Q: Which surface of the target does the binder cover? The target is a DUF3783 domain-containing protein from a Thermoplasmatota archaeon, and the binder is a 90-residue minibinder.

Target: MNPGILVYGYDKHDADLICESITQTLQKPIFVTSAVDNESETINSLIDQQHQNKFEEKNTKIIMFISIKNEEIQQILKVFPINVKRPIFCGLTKHNISWPFTDLQEHLLEEQSYWEQQKSTN

Starting binder: MSLEERLKELLKRVRRRRRSVISFEPEGGLIWMLVRLNEIEDILEELIEIIPKAKPEQKKKAEKIIEKLEKEFEEINRKFEEEKKKFENQ

Structure prediction before any mutation:
């Protein structure tokens, strides 16, 4: 599978900054896919890229790494653009590749909500 | 934003714990570890900026946060290297 990212919830300007940063970090081309207007599609279908990418500002921001090595992800995170809102980062797995994006989004938001509601015990 | 509010927000990020709800694959777990390690580094950098401006009480609070984050960083780093080694042996 070719290296790439799924980018969701950024307008065109911010998405371009993110994609440029990642491409420069990797020193190789990557594919980019967006779930905007296709949120009911499975992750596998979105990776197939039979749709035209659309970039729209959303409250929830998600970046999924697809077939990118751990060492490369470390560098991407280290130099991630400081002037864009930090997304929920995740990775493609054998399990989530068959999920509709809406299911992925729901799981990520549930986890985020759970942690934000955690109270300090000490 | 006031310094007190900044510390409150940092504390929320410190308390955030990774769940493996989405990542049923060991490789997926590695990504979560990398993200948390990076988040810890970001929090530590912000604390370095805050400490010179902080009152003694706030400095003590920041020191406790730093100690907690350093322990978490070491533990996650150990787990990451252990899991990474499993995939290198495939």

A: The binder's second helix lies across the target's helical N70, I73, Q74 and L77 and strand residues F89 and C90, with R86 alongside. The arginine-rich loop before that helix reaches the target's W115 and E111, then W99, T93 and H95. All structures and changes in binding here are computed, and none is measured.

Q: Each mutant is compared with the incumbent, the best binder so far. Would ordering R18->L + L34->Y give me a better binder than I have now?

A: No, a far worse one is predicted. The binder's loop residue R18 grazes the target's W115, while L34, in the second helix, rests against target N70, I73 and Q74. The mutant has no reliable pose, and this pair alone cannot show which substitution is responsible.

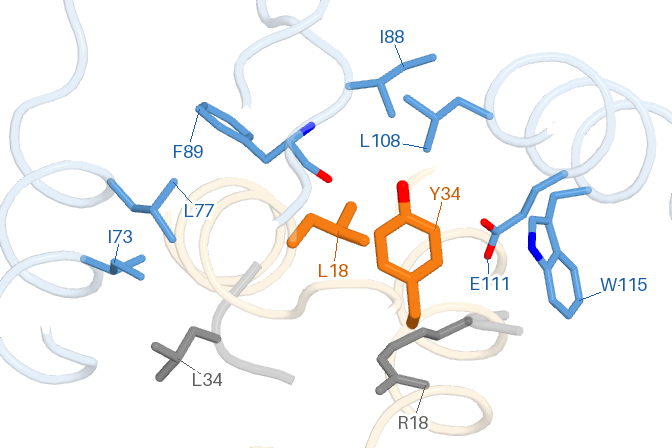
R18->L + L34->Y overlaid on the starting pose near target I73, L77 and W115, with old side chains gray, new ones orange and target residues blue. Here and below, any dashes link polar atoms that lie close in one sampled model; some don't hold up in repeat predictions, and the text doesn't count them.

Q: Good or bad for binding: E25->D?

A: Good, by prediction. In the binder's loop, E25 leans on target T93 and H95. D25 hydrogen-bonds to target T93 and N96 and lies against T93 and W99, so the shorter side chain seems to place the same charge more usefully. Elsewhere, binder R18 settles onto target W115, and binder R19 leaves target E111. This mutant becomes the incumbent.

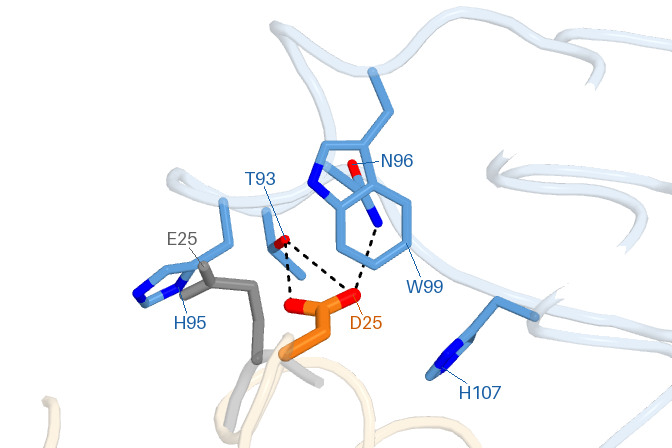
E25->D near target T93, N96 and W99, with the earlier binder overlaid on the mutant's pose.

Q: Briefly: D42->Q and binding?

A: No real effect is expected. The incumbent's D42, in the second helix, only brushes target R86. Glutamine makes a hydrogen bond to it but gives up the complementary charge, which may even things out. D42 stays.

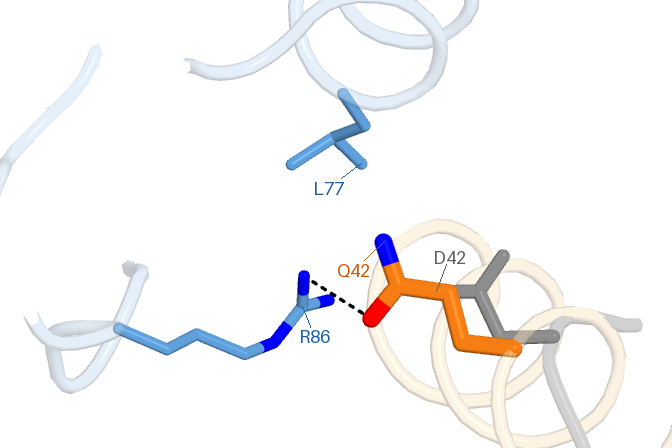
D42->Q beside target L77 and R86.

Q: Hypothetically, would R18->M make this binder worse at binding the target or better?

A: Much worse, as modelled. Binder R18 now lies against target W115, and with methionine no dependable pose emerges. Methionine is long and flexible too, but lacks the flat, charged tip that suits an aromatic ring.

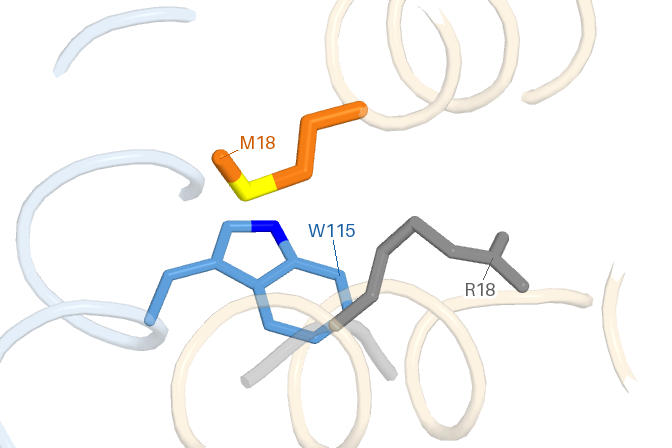
R18->M overlaid on the incumbent's pose beside target W115.

Q: Classify the effect of L34->Y alone on binding as increased, decreased or unchanged.

A: Sharply decreased, in the prediction. The fit of leucine against target N70, I73 and Q74 gives way to an uncertain pose. Tyrosine's size or its hydroxyl could be the trouble, and it needs no help from R18->L to do the damage.

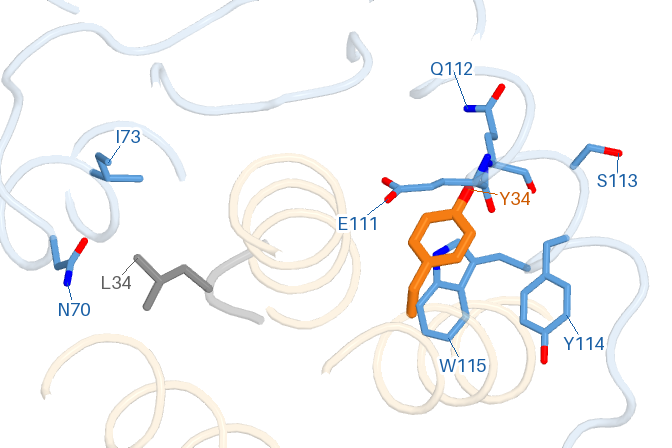
L34->Y overlaid on the incumbent's pose, with target N70, I73 and W115 among the residues drawn.

Q: Is my colleague right that the R18->I mutant binds more poorly than the incumbent?

A: Yes, weaker binding is predicted, though the drop is smaller than with methionine. Arginine's contact with target W115 is again replaced by an unsettled pose, so an aliphatic side chain appears to be a poor stand-in.

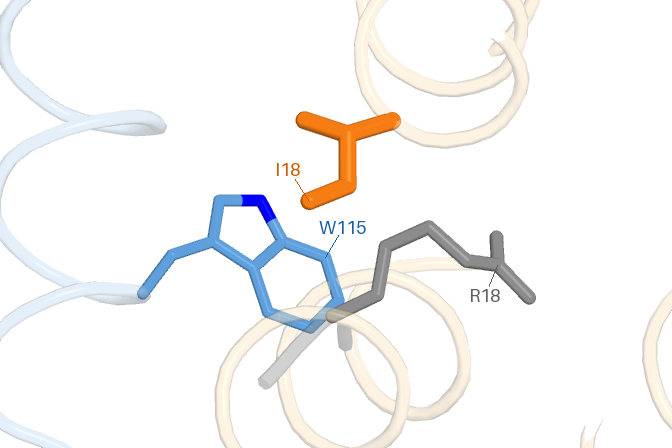
R18->I overlaid on the incumbent's pose beside target W115.

Q: Would ordering R18->W get me a better binder?

A: No, an equivalent one is expected. Tryptophan touches target W115 more lightly than arginine does, yet the pose survives. Both have a flat, nitrogen-bearing group that methionine and isoleucine lack, which may matter, though so faint a contact hardly explains the result. R18 stays.

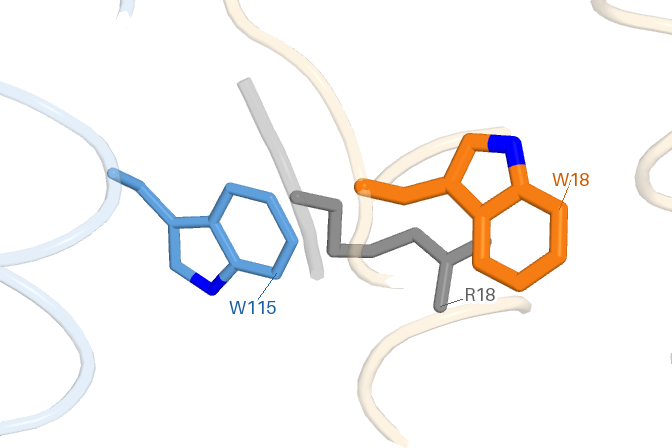
R18->W beside target W115.

Q: Is R16->G + V35->R good or bad for binding?

A: Very bad, by prediction. Binder R16 skims target W115 from the loop, and V35, in the second helix, nestles against target L77 and F89. The mutant cannot be placed with confidence. A long, charged side chain on that hydrophobic patch is a plausible cause, but glycine could also loosen the loop.

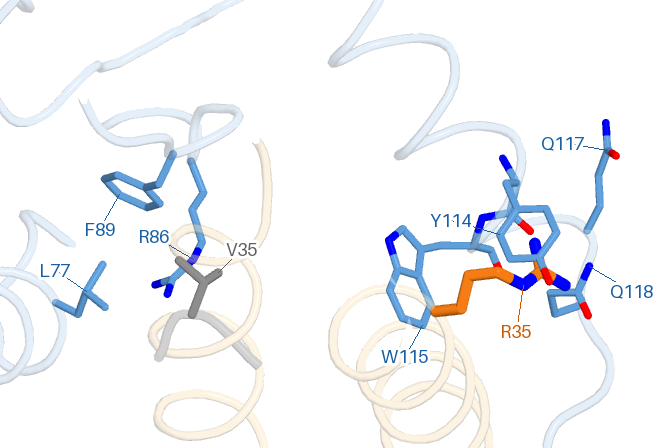
V35->R overlaid on the incumbent's pose near target L77, R86 and F89.

Q: In brief, what does R17->M do to binding?

A: It is predicted to impair it severely. The binder's loop residue R17 makes only glancing contact with target W115 and Q118, yet methionine leaves the pose unresolved. Those contacts do not explain so large a loss.

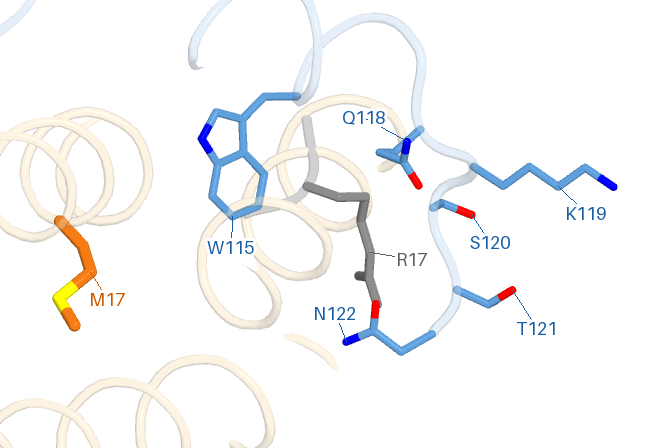
R17->M overlaid on the incumbent's pose near target W115 and Q118.

Q: Suppose I make L34->F. Worse or better?

A: Far worse, as modelled. Leucine's packing on target N70, I73 and Q74 again yields to a doubtful pose. Phenylalanine has no hydroxyl, so the bulky ring it shares with tyrosine is the likelier problem.

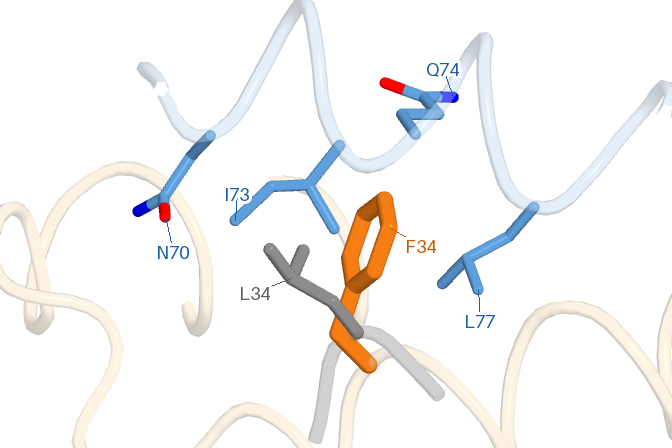
L34->F among target N70, I73, Q74 and L77.

Q: Is binding increased, decreased or unchanged by R15->Y?

A: Essentially unchanged, in the prediction. R15, in the binder's first helix, grazes target Q118, and tyrosine grazes the target's terminal N122 instead. Neither seems to contribute much at this edge, and R15 stays.

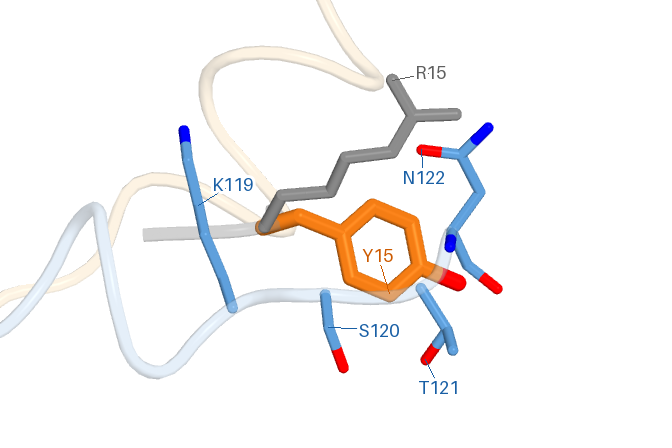
R15->Y near target K119, S120, T121 and N122.

Q: My colleague thinks F24->Y weakens binding. Do you agree?

A: No, predicted binding is comparable. The binder's loop residue F24 just reaches target H95. Tyrosine keeps that and adds a faint touch on target H107, apparently too little to matter. The incumbent stands.

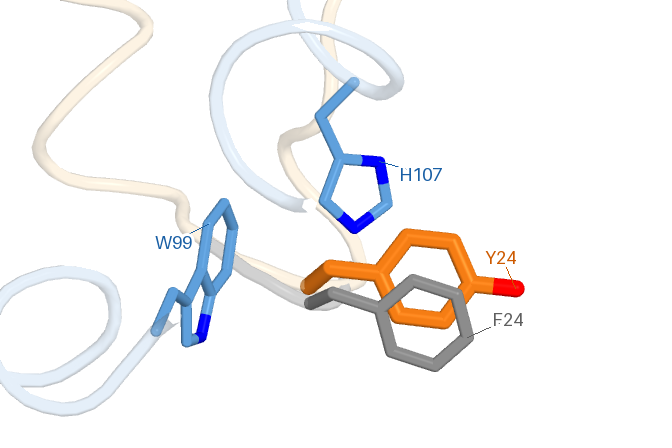
F24->Y near target W99 and H107.

Q: Would I get a better binder by ordering W32->F + L34->T?

A: No, a much worse one is expected. In the second helix, binder W32 hydrogen-bonds to target E111 and lies against E111 and W115, while L34 covers target N70, I73 and Q74. The mutant has no trustworthy pose. Threonine may be too small and polar to replace leucine, but the pair does not separate the two effects.

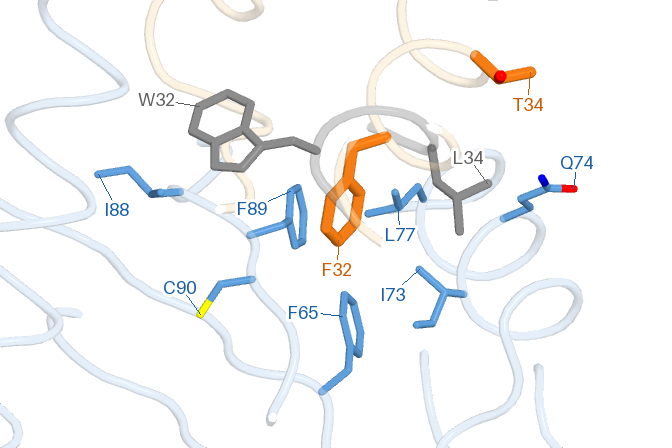
W32->F + L34->T near target I73, L77, F89 and C90.

Q: Good or bad: R19->A + N38->T?

A: Bad, by prediction. Binder R19 rests on target Y114 from the loop, and N38, in the second helix, sits against target L77 and hydrogen-bonds to R86. With both shortened, the pose becomes uncertain. Threonine may fall short of R86, though the loss at position 19 could also count.

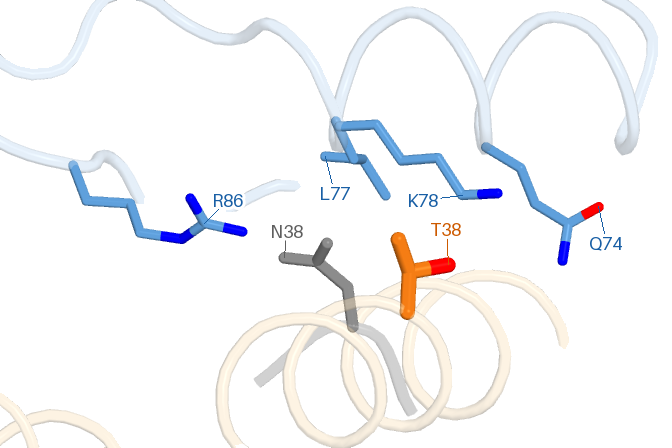
N38->T near target Q74, L77, K78 and R86.

Q: Briefly, how does D25->S affect binding?

A: It impairs it, as modelled. Aspartate bonds to target T93 and N96 and touches W99, whereas serine gives no secure pose. With glutamate also inferior, this site seems to favor a carboxylate at just aspartate's reach.

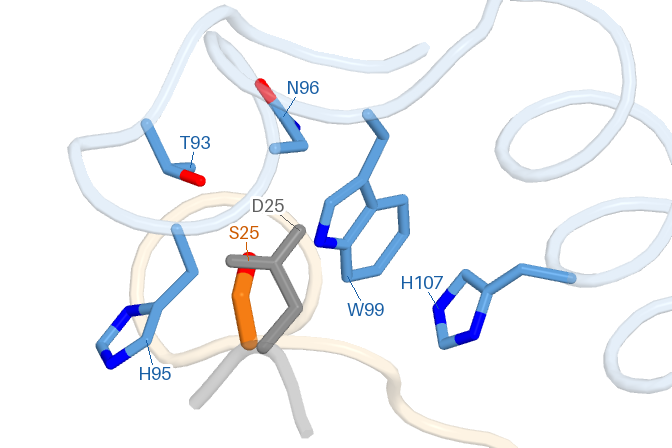
D25->S overlaid on the incumbent's pose near target T93, N96 and W99.

Q: Would R19->W make the binder worse or better?

A: Neither, in the prediction. Arginine lies on target Y114, and tryptophan finds no lasting contact at all. That contact therefore looks dispensable, which casts some suspicion on N38->T in the earlier pair without proving it responsible. R19 stays.

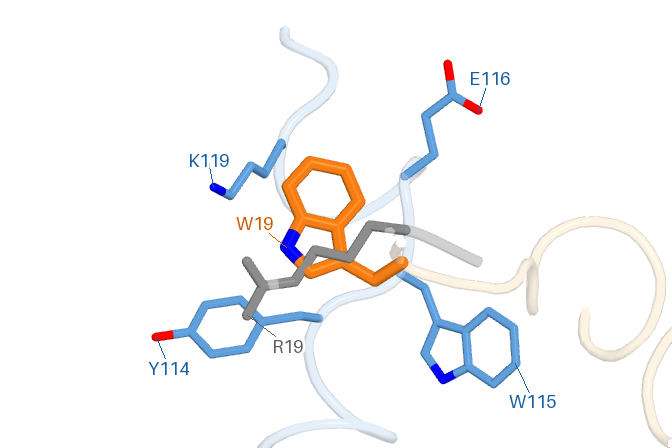
R19->W near target Y114 and W115.

Q: How would you classify binding with R13->Q + F24->R: increased, decreased or unchanged?

A: Increased, by prediction. Position 13, in the binder's first helix, has no lasting target contact before or after. At position 24, a faint touch on target H95 becomes packing against W99 and H107, plus a salt bridge to E110. Arginine suits such aromatic and acidic neighbors and is the likelier contributor, though neither substitution is tested alone. Both pass into the new incumbent.

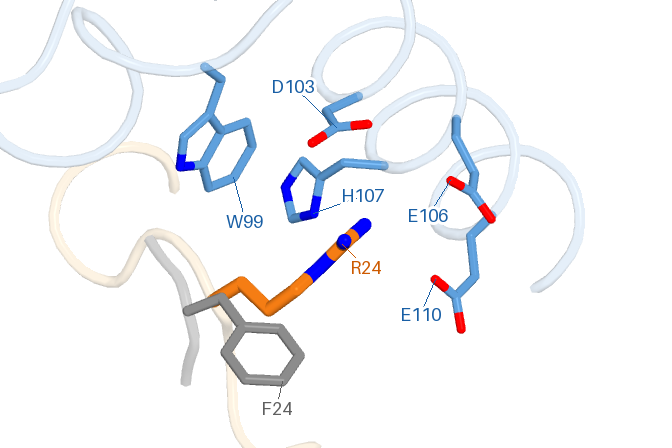
F24->R near target W99, H107 and E110.

Q: My colleague expects W32->F to bind more poorly than this incumbent. What is your opinion?

A: No, it is predicted to bind far more strongly. Here binder W32 leans on target W115, whereas F32 sits against target C90, L108 and E111. The smaller ring seems to fit a largely hydrophobic recess that tryptophan misses. This points to L34->T as the problem in the earlier pair, although the incumbent has changed since then. F32 is kept.

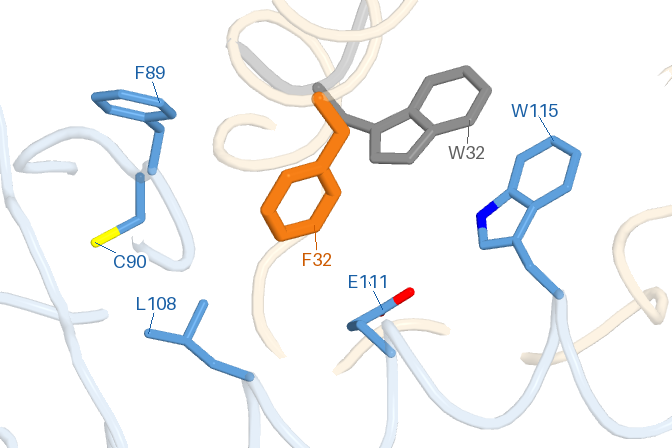
W32->F among target F89, C90, L108, E111 and W115.

Q: Which design is best overall?

A: That last mutant, carrying R13->Q + F24->R + E25->D + W32->F. It is predicted to bind far better than the starting binder, with a confidently modelled interface.

Final binder: MSLEERLKELLKQVRRRRRSVISRDPEGGLIFMLVRLNEIEDILEELIEIIPKAKPEQKKKAEKIIEKLEKEFEEINRKFEEEKKKFENQ

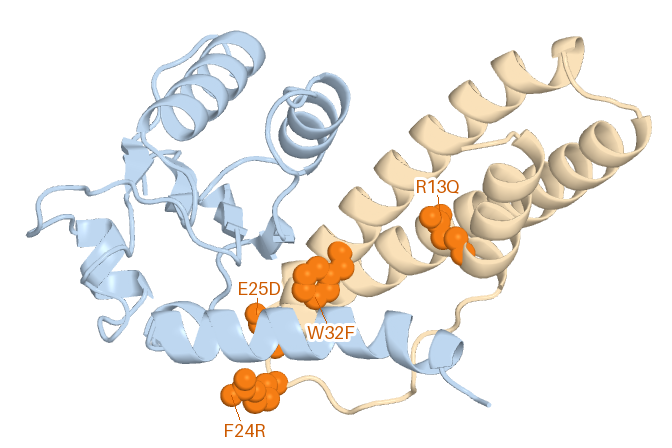
The final complex, with the target pale blue, the binder pale orange and side chains that differ from the start as orange spheres.

Q: What does this target want from a binder?

A: The predictions favor closely fitted hydrophobic side chains on the binder's second helix: phenylalanine at 32 against target C90 and L108, and leucine at 34 against target N70, I73 and Q74. Binder I31 and V35 cover target C90 and F89, and N38 bonds to target R86, though none of these three is varied alone.

In the binder's loop, they favor aspartate at 25 for target T93 and N96, and probably arginine at 24 against target W99 and H107, although its salt bridge to E110 does not persist in the final model. Arginines at 17 and 18 are worth keeping. R18 ends up against target Y114 and W115, with a salt bridge to E111. Binder positions 15, 19 and 42 tolerate the single substitutions tried, without gain.

The predictions argue against aromatic rings at 34, tryptophan at 32, glutamate or serine at 25, methionine at 17, and methionine or isoleucine at 18. Threonine at 34 or 38 and arginine at 35 are also suspect, on the weaker evidence of paired substitutions.